Engineer: What is the target, and where does the binder sit?

Analyst: The target is a helix-turn-helix transcriptional regulator from Bryobacteraceae, or possibly one domain of it. The site spans a helical face and neighbouring strands and loops. All structures and outcomes here are computed predictions, not measurements.

Engineer: The target sequence is: MTAPKQYPGGVKATLDTERTAKILAAVGDPIRLRFVQALLAETEMSSSAAAETLGVSLALLCHHARILVDAGVVGKRKEAQTAYYSLNRKILRDSLKGLV

The starting binder, a nanobody, is: QVQLQESGGGLVQAGGSLRLSCAASERNSRIGFYGWFRQAPGREREFLAQINRSDGTTYYAESVKDRTTISRDNAKNTVYLEMNNLNADDTGIYFCAAYAKDPDDGDDFKEYWGQGTQVTVSS

In silico complex, binder last:
């Protein structure tokens, strides 16, 4: 547990650790990981296309997508009555940088 | 608008079974799906099962599909979870979820949660 150790000078190490942990937890589910992989292959996917690709109900897709959006890994936009998802590659890349 | 109330939790012996119920209070809601999740201490809330309210199609997490059944009774606005062969890893708070279709956003669902019911599996 690397929770709230204070470093001199206000270093962001603890904050970056907690944010990285949240991002990794968000992608650490088999369905959510496959969703991220599908979004790597596509610029953007509608909710229905994503649900079909992953073999899940639209409501289950919505649940998993919300977790990824809340963590900042996936962006969501609405066009009329359709939700579209895209991958925030920079956030994901930056999170892995400190680990590899 | 949708209020959910779980029941049927409590202490269960290892190897036993649980049967949970979840009553939805709203009539004429746009509920399209019911779901069950659980949360063990220190862990993320885990999907278990989901059922399409209208046609009864079921979806299960692979980790529990061999011992888990979700069902619903639309006349009672109630969804059920049965899980057999319980072990200590099944201890946690079990949550009912309902997914109501947003009439203004056809691909989106509003997610409603119950308060959860504790299930504790003793060895």
């Amino acid at each position: 547990m690397t929770a709230p150790k204070q470093y001199p000078g206000g270093v962001k190490a603890t904050l970056d650790t907690e944010r990285t942990a949240k991002i990794l937890a968000a992608v650490g589910d088999p369905i959510r990981l496959r969703f991220v992989q599908a979004l790597l292959a596509e610029t953007e996917m509608s909710s229905s296309a994503a649900a079909e690709t992953l073999g899940v109900s639209l409501a289950l897709l919505c649940h998993h997508a919300r977790i990824l959006v809340d963590a900042g890994v996936v962006g969501k936009r609405k066009e009329a009555q359709t939700a579209y998802y895209s991958l925030n590659r920079k956030i994901l890349r930056d999170s892995l940088k400190g680990l590899v | 608008q949708v209020q959910l109330q779980e029941s049927g939790g409590g202490l269960v012996q290892a190897g036993g079974s649980l049967r949970l119920s979840c009553a939805a209070s709203e009539r004429n809601s746009r509920i399209g799906f019911y779901g069950w999740f659980r949360q063990a201490p220190g862990r993320e809330r885990e999907f278990l099962a989901q059922i399409n309210r209208s046609d009864g199609t079921t979806y299960y997490a692979e980790s529990v599909k061999d011992r888990t059944t979700i069902s619903r009774d639309n006349a009672k606005n109630t969804v059920y979870l049965e899980m057999n062969n319980l072990n200590a890893d099944d201890t946690g708070i079990y949550f009912c979820a309902a997914y109501a279709k947003d009439p203004d956003d056809g691909d989106d669902f509003k997610e409603y949660w119950g308060q959860g019911t504790q299930v504790t599996v003793s060895s």

With each chain numbered sequentially, what touches what?

Analyst: The binder's Phe33, Phe37, Phe47, Tyr59, Tyr99 and Phe109 cover the target stretch from Val56 to His63. Acidic residues in the binder's CDR3 loop pair with target Arg66, Lys76 and Lys78. Each round builds on the best design so far, the reference, and is compared with it.

Engineer: Does p.Tyr99Thr weaken or strengthen the binder's grip?

Analyst: It weakens the predicted grip and is dropped. Tyr99 in CDR3 rests against target Ala59, while the threonine variant cannot be placed reliably. A short, branched side chain probably cannot fill the ring's space.

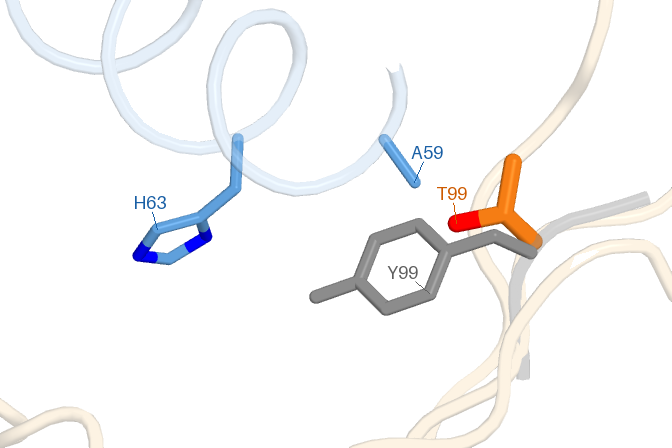
Substitution p.Tyr99Thr is overlaid on the reference pose, with the old side chain gray, the new one orange, and target Ala59 and His63 blue. Only one of the repeated predictions is pictured each time, with dashes for its possible hydrogen bonds; the text counts only contacts that most of the models share.

Engineer: Does the p.Phe33Arg variant bind less well than the reference?

Analyst: Yes, it is predicted to bind less well. Phe33 in CDR1 lies against target Ser57 and Ala59, and with arginine no dependable pose emerges. These small, uncharged residues probably suit a flat ring better than a flexible cation. The reference stands.

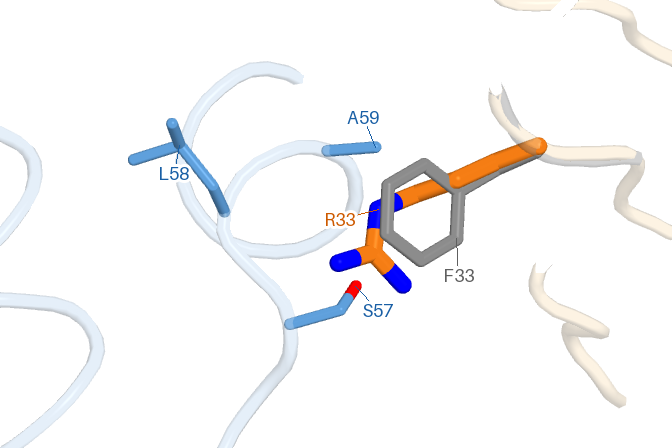
Substitution p.Phe33Arg is overlaid on the reference pose beside target Ser57, Leu58 and Ala59.

Engineer: Do p.Gly106Asn and p.Asp107Lys improve complementarity?

Analyst: No, predicted binding worsens, so neither is kept. Both original CDR3 residues form backbone hydrogen bonds with target Gln81, and Asp107 also touches target Ser47 and Thr82. The variant's placement is uncertain. Losing glycine's flexibility or adding positive charge near the target's lysines could be responsible.

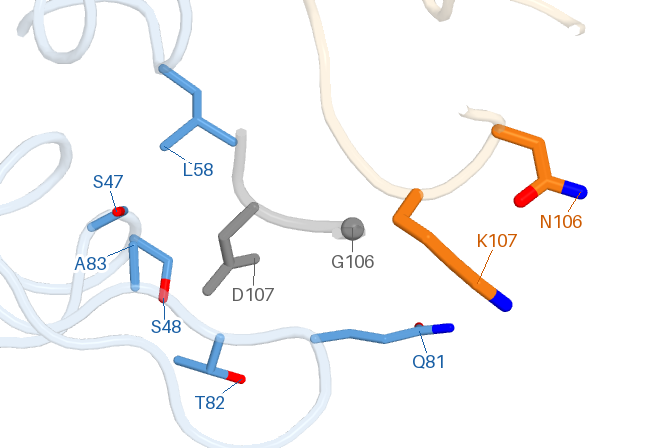
Substitutions p.Gly106Asn and p.Asp107Lys are overlaid on the reference pose near target Ser47, Gln81 and Thr82.

Engineer: Is p.Phe33Tyr with p.Gly106Pro a gain-of-affinity pair?

Analyst: Yes, predicted affinity improves, and both enter the reference. Tyr33 keeps the ring contact with target Ser57 and Ala59. Pro106 leans against target Gln81, although binder positions 106 and 107 lose their backbone hydrogen bonds to it. Proline may stiffen the loop usefully, but neither substitution can be credited alone.

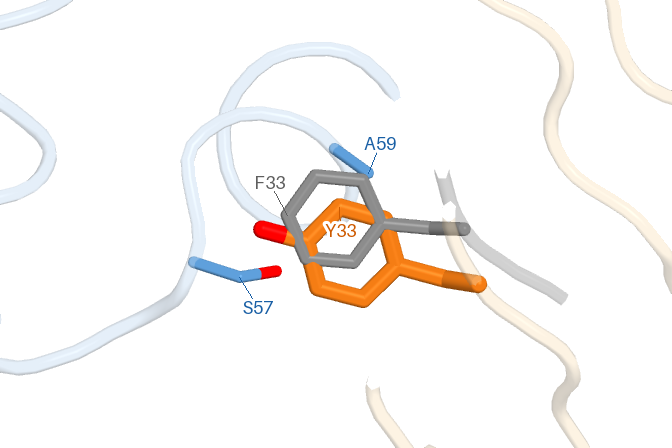
Substitution p.Phe33Tyr is shown with target Ser57 and Ala59.

Engineer: Do p.Tyr33Ser and p.Asp108Gln help or hurt?

Analyst: They hurt predicted binding badly and are discarded. In the reference, Tyr33 covers target Ser57 and Ala59, and Asp108 in CDR3 forms salt bridges with target Arg66 and Lys76. The variant has no trustworthy pose, plausibly because it gives up both a ring and a charge.

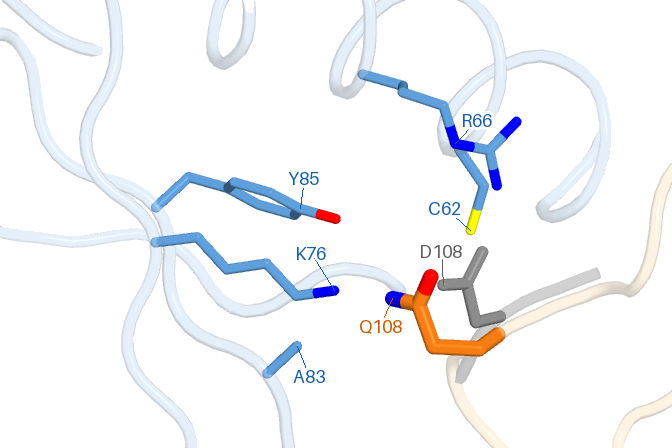
Substitution p.Asp108Gln is shown with target Cys62, Arg66 and Lys76.

Engineer: Is p.Gly32Pro with p.Asp108Glu enhancing, neutral or detrimental?

Analyst: Enhancing, by prediction, so this becomes the reference. Binder position 32, in CDR1, makes no stable target contact before or after. The longer Glu108 keeps the salt bridge to target Lys76 but loses the one to Arg66. The contacts do not explain the gain, though proline might steady CDR1.

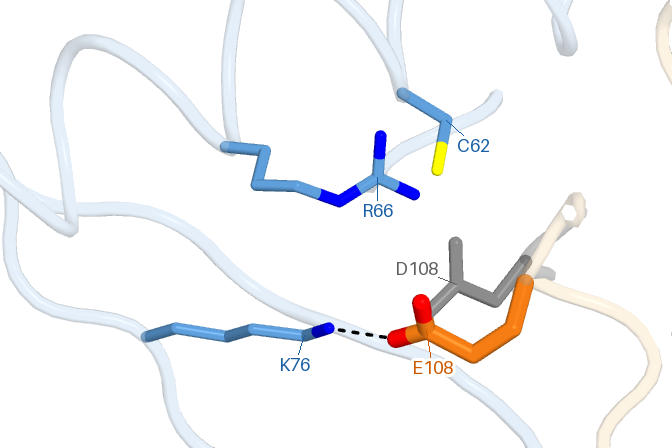
Substitution p.Asp108Glu is shown with target Cys62, Arg66 and Lys76.

Engineer: Do p.Phe109Leu and p.Glu111Asp loosen or tighten the grip?

Analyst: They greatly loosen the modelled grip, and the reference stays. In CDR3, Phe109 sits against target Leu58, Ala59 and Cys62, with a backbone hydrogen bond to Arg66. Binder Glu111 hydrogen-bonds to target His63 and pairs with Arg66. The variant cannot be positioned with confidence. Both replacements keep the general chemistry but are smaller, so reach may matter.

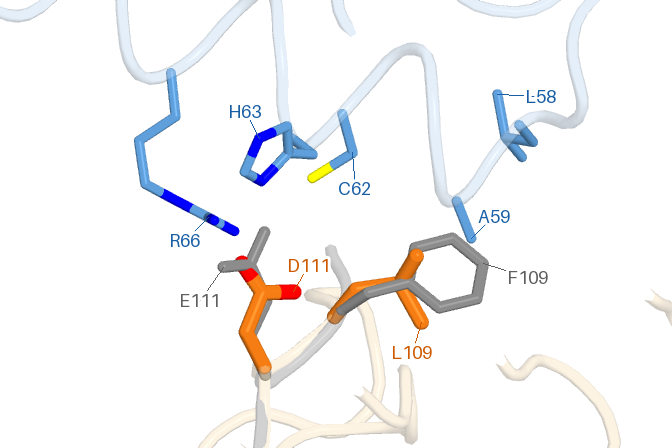
Substitutions p.Phe109Leu and p.Glu111Asp are overlaid on the reference pose near target Leu58, Ala59, His63 and Arg66.

Engineer: Does the variant with p.Tyr33Trp and p.Asp105Pro bind less well than the reference?

Analyst: Yes, far less well in the prediction, so it is set aside. Trp33 still meets target Ser57 and Ala59, but Pro105 in CDR3 forfeits the aspartate's salt bridge to target Lys78. The binder shifts, and its Phe109 loses the backbone hydrogen bond to target Arg66. Lost charge or a distorted loop could contribute, as could the bulkier ring.

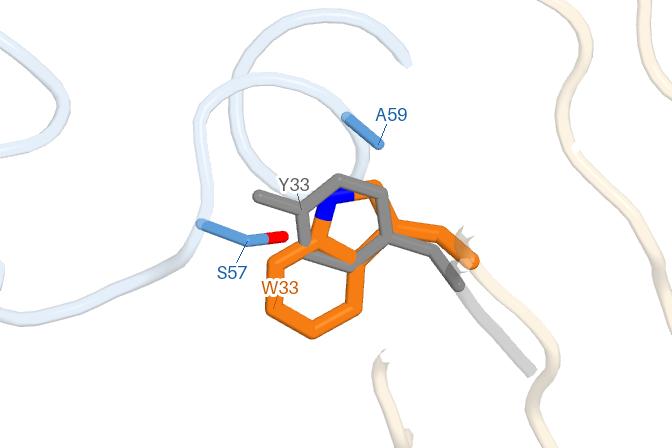
Substitution p.Tyr33Trp is shown with target Ser57 and Ala59.

Engineer: Do p.Asp102Pro and p.Glu108Asp improve the fit?

Analyst: No, computed binding worsens sharply, and neither is retained. Asp102 in CDR3 has no lasting target contact, Glu108 pairs with target Lys76, and the variant's pose is unresolved. Earlier references accommodate Asp108, so proline may be misshaping the loop, although this round does not isolate it.

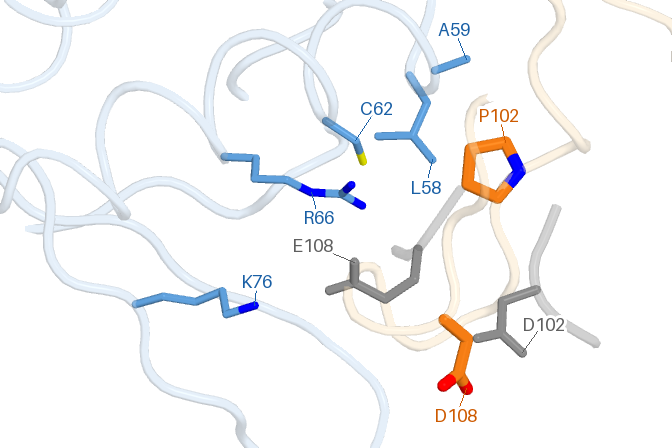
Substitutions p.Asp102Pro and p.Glu108Asp are shown with target Leu58, Arg66 and Lys76.

Engineer: Do p.Tyr33Trp and p.Tyr99Lys bring a gain in affinity?

Analyst: No, they greatly reduce predicted affinity, and the reference holds. Both tyrosines touch target Ala59, with Tyr33 also on Ser57, whereas the variant finds no convincing placement. Lysine may be costly because it puts a charge where a ring meets the target's methyl group.

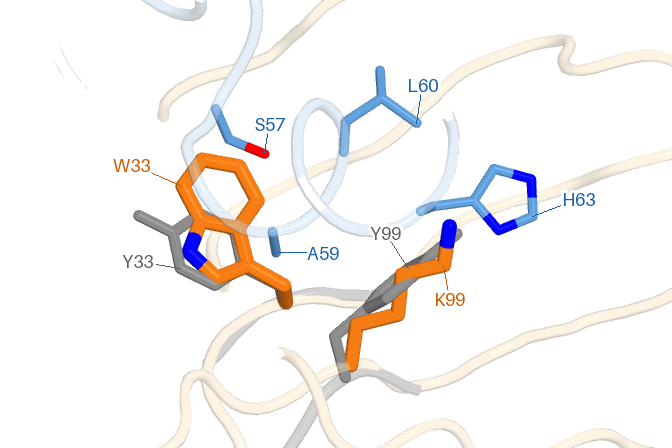
Substitutions p.Tyr33Trp and p.Tyr99Lys are overlaid on the reference pose near target Ser57, Ala59 and His63.

Engineer: Does p.Tyr99Phe help or hurt?

Analyst: It helps predicted binding and joins the reference. Phe99 keeps the contact with target Ala59 and adds one with His63. Only the hydroxyl is removed, which suggests that this spot wants the ring without a polar tip.

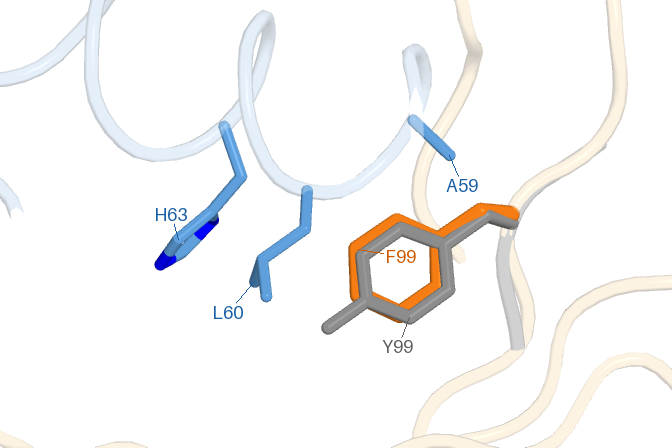
Substitution p.Tyr99Phe is shown with target Ala59, Leu60 and His63.

Engineer: How would you classify p.Asp107Tyr: enhancing, neutral or detrimental?

Analyst: About neutral for predicted affinity, so Asp107 stays. The aspartate touches target Ala83 and hydrogen-bonds to its backbone. Tyrosine spreads across target Lys78, Ala80, Gln81, Thr82 and Ala83, bonding to the Ala80 backbone instead. The broader contact may merely compensate for what the aspartate provides.

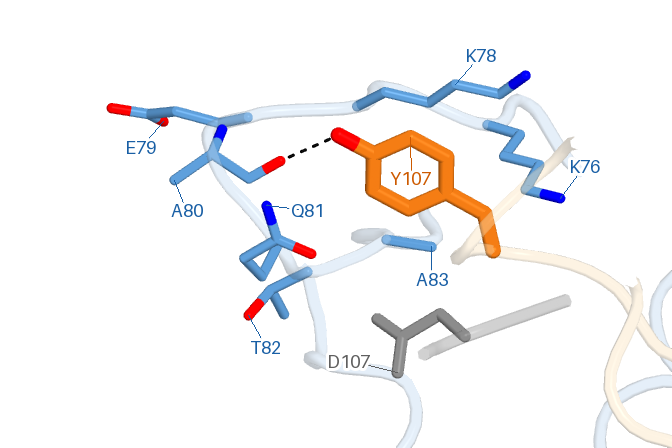
Substitution p.Asp107Tyr is shown with target Lys78, Ala80, Gln81, Thr82 and Ala83.

Engineer: Does p.Tyr33Trp alone weaken or strengthen the grip?

Analyst: Neither, the predicted grip is essentially unchanged, and Tyr33 remains. Either ring covers target Ser57 and Ala59. This points to p.Asp105Pro and p.Tyr99Lys as the likelier causes of the earlier losses with tryptophan, although the reference has since changed at position 99.

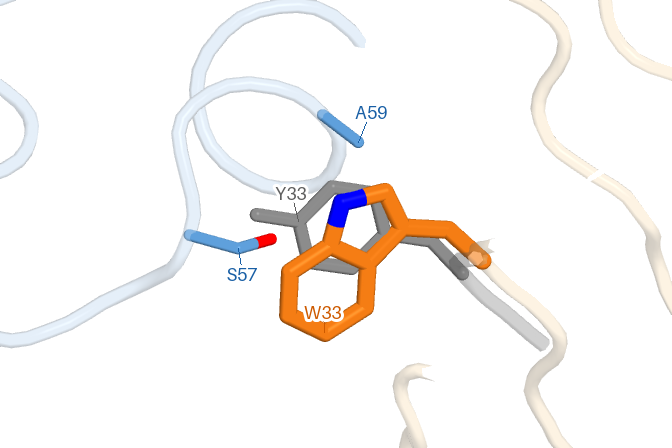
Substitution p.Tyr33Trp is shown beside target Ser57 and Ala59.

Engineer: With p.Asp107Asn and p.Phe109Ile, does the nanobody bind less well?

Analyst: Yes, it is expected to bind far less well, and both are dropped. Asp107 engages target Ala83, and Phe109 lies on target Leu58, Ala59 and Cys62, but the variant's contacts are too uncertain to read. Both rounds that make position 109 aliphatic fare badly, suggesting a need for the ring, though each includes another substitution.

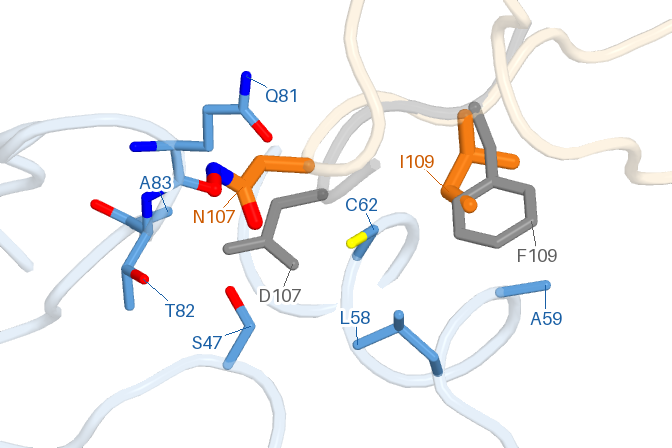
Substitutions p.Asp107Asn and p.Phe109Ile are shown with target Leu58, Ala59, Cys62 and Ala83.

Engineer: Do p.Asn52Arg and p.Asp102Ile improve the interface?

Analyst: Yes, predicted binding improves, and both are carried forward. Neither position 52 in CDR2 nor 102 in CDR3 contacts the target consistently, before or after. Binder Phe99 even loses its contact with target His63, as does binder Phe109 with target Cys62. The contacts leave this gain unexplained.

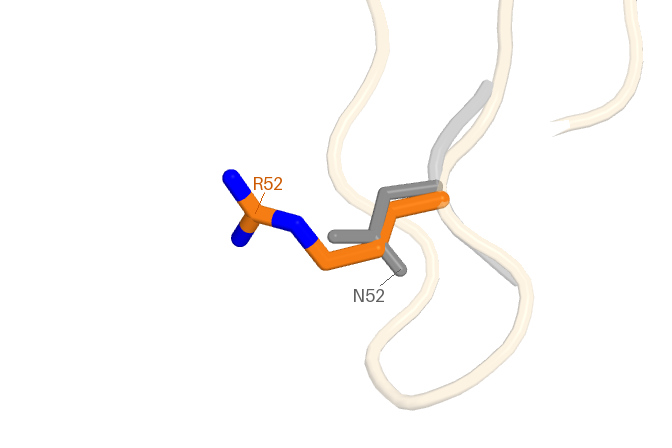
Substitution p.Asn52Arg is shown with no target residue close enough to draw.

Engineer: Is p.Tyr33Asn with p.Phe99Ala a gain-of-affinity pair?

Analyst: No, computed affinity falls steeply, and the reference is unchanged. Both rings rest on target Ala59, with Tyr33 also on Ser57, and without them no reliable pose appears. The smaller side chains probably leave that part of the helix uncovered.

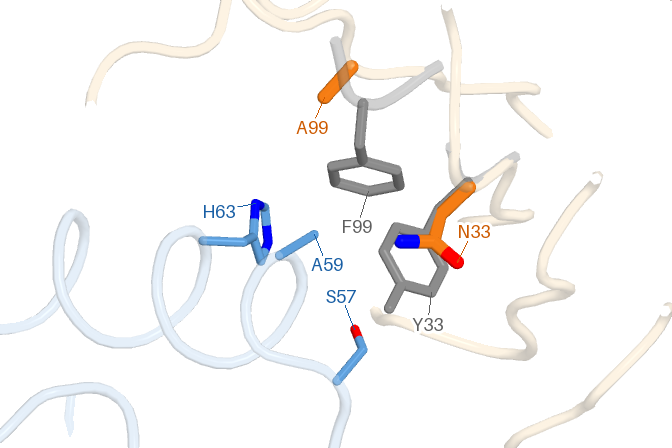
Substitutions p.Tyr33Asn and p.Phe99Ala are overlaid on the reference pose near target Ser57, Ala59 and His63.

Engineer: Which design is best overall?

Analyst: The one combining p.Gly32Pro, p.Phe33Tyr, p.Asn52Arg, p.Tyr99Phe, p.Asp102Ile, p.Gly106Pro and p.Asp108Glu, which is predicted to bind far better than the start, with a confidently modelled interface.

Its sequence is: QVQLQESGGGLVQAGGSLRLSCAASERNSRIPYYGWFRQAPGREREFLAQIRRSDGTTYYAESVKDRTTISRDNAKNTVYLEMNNLNADDTGIYFCAAFAKIPDDPDEFKEYWGQGTQVTVSS

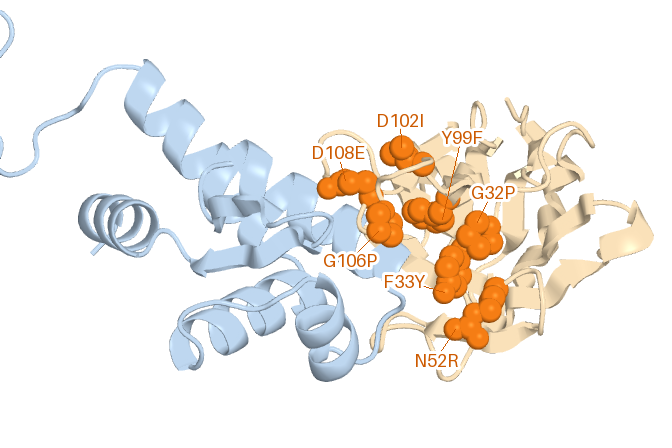
The final complex is shown with the target pale blue, the binder pale orange, and side chains that differ from the start as orange spheres.

Engineer: What does this target want from a binder?

Analyst: The predictions favor aromatic rings around target Ala59: tyrosine or tryptophan at binder position 33, and phenylalanine at 99 and 109. Binder Phe37, Phe47, Gln50, Tyr59 and Trp113 extend the contact along the same stretch, though no round varies them.

They also favor an acidic CDR3 edge, with binder Asp105, Glu108 and Glu111 meeting target Lys78, Lys76 and Arg66 respectively. Binder position 107 accepts aspartate or tyrosine. Proline depends on location, appearing in improved pairs at 32 and 106 but in much poorer pairs at 102 and 105.

The predictions disfavor small or positively charged side chains at 33 and 99. On evidence from paired substitutions only, they also argue against aliphatic residues at 109, lysine at 107, a shorter acid at 111, and removing the charge at 105 or 108.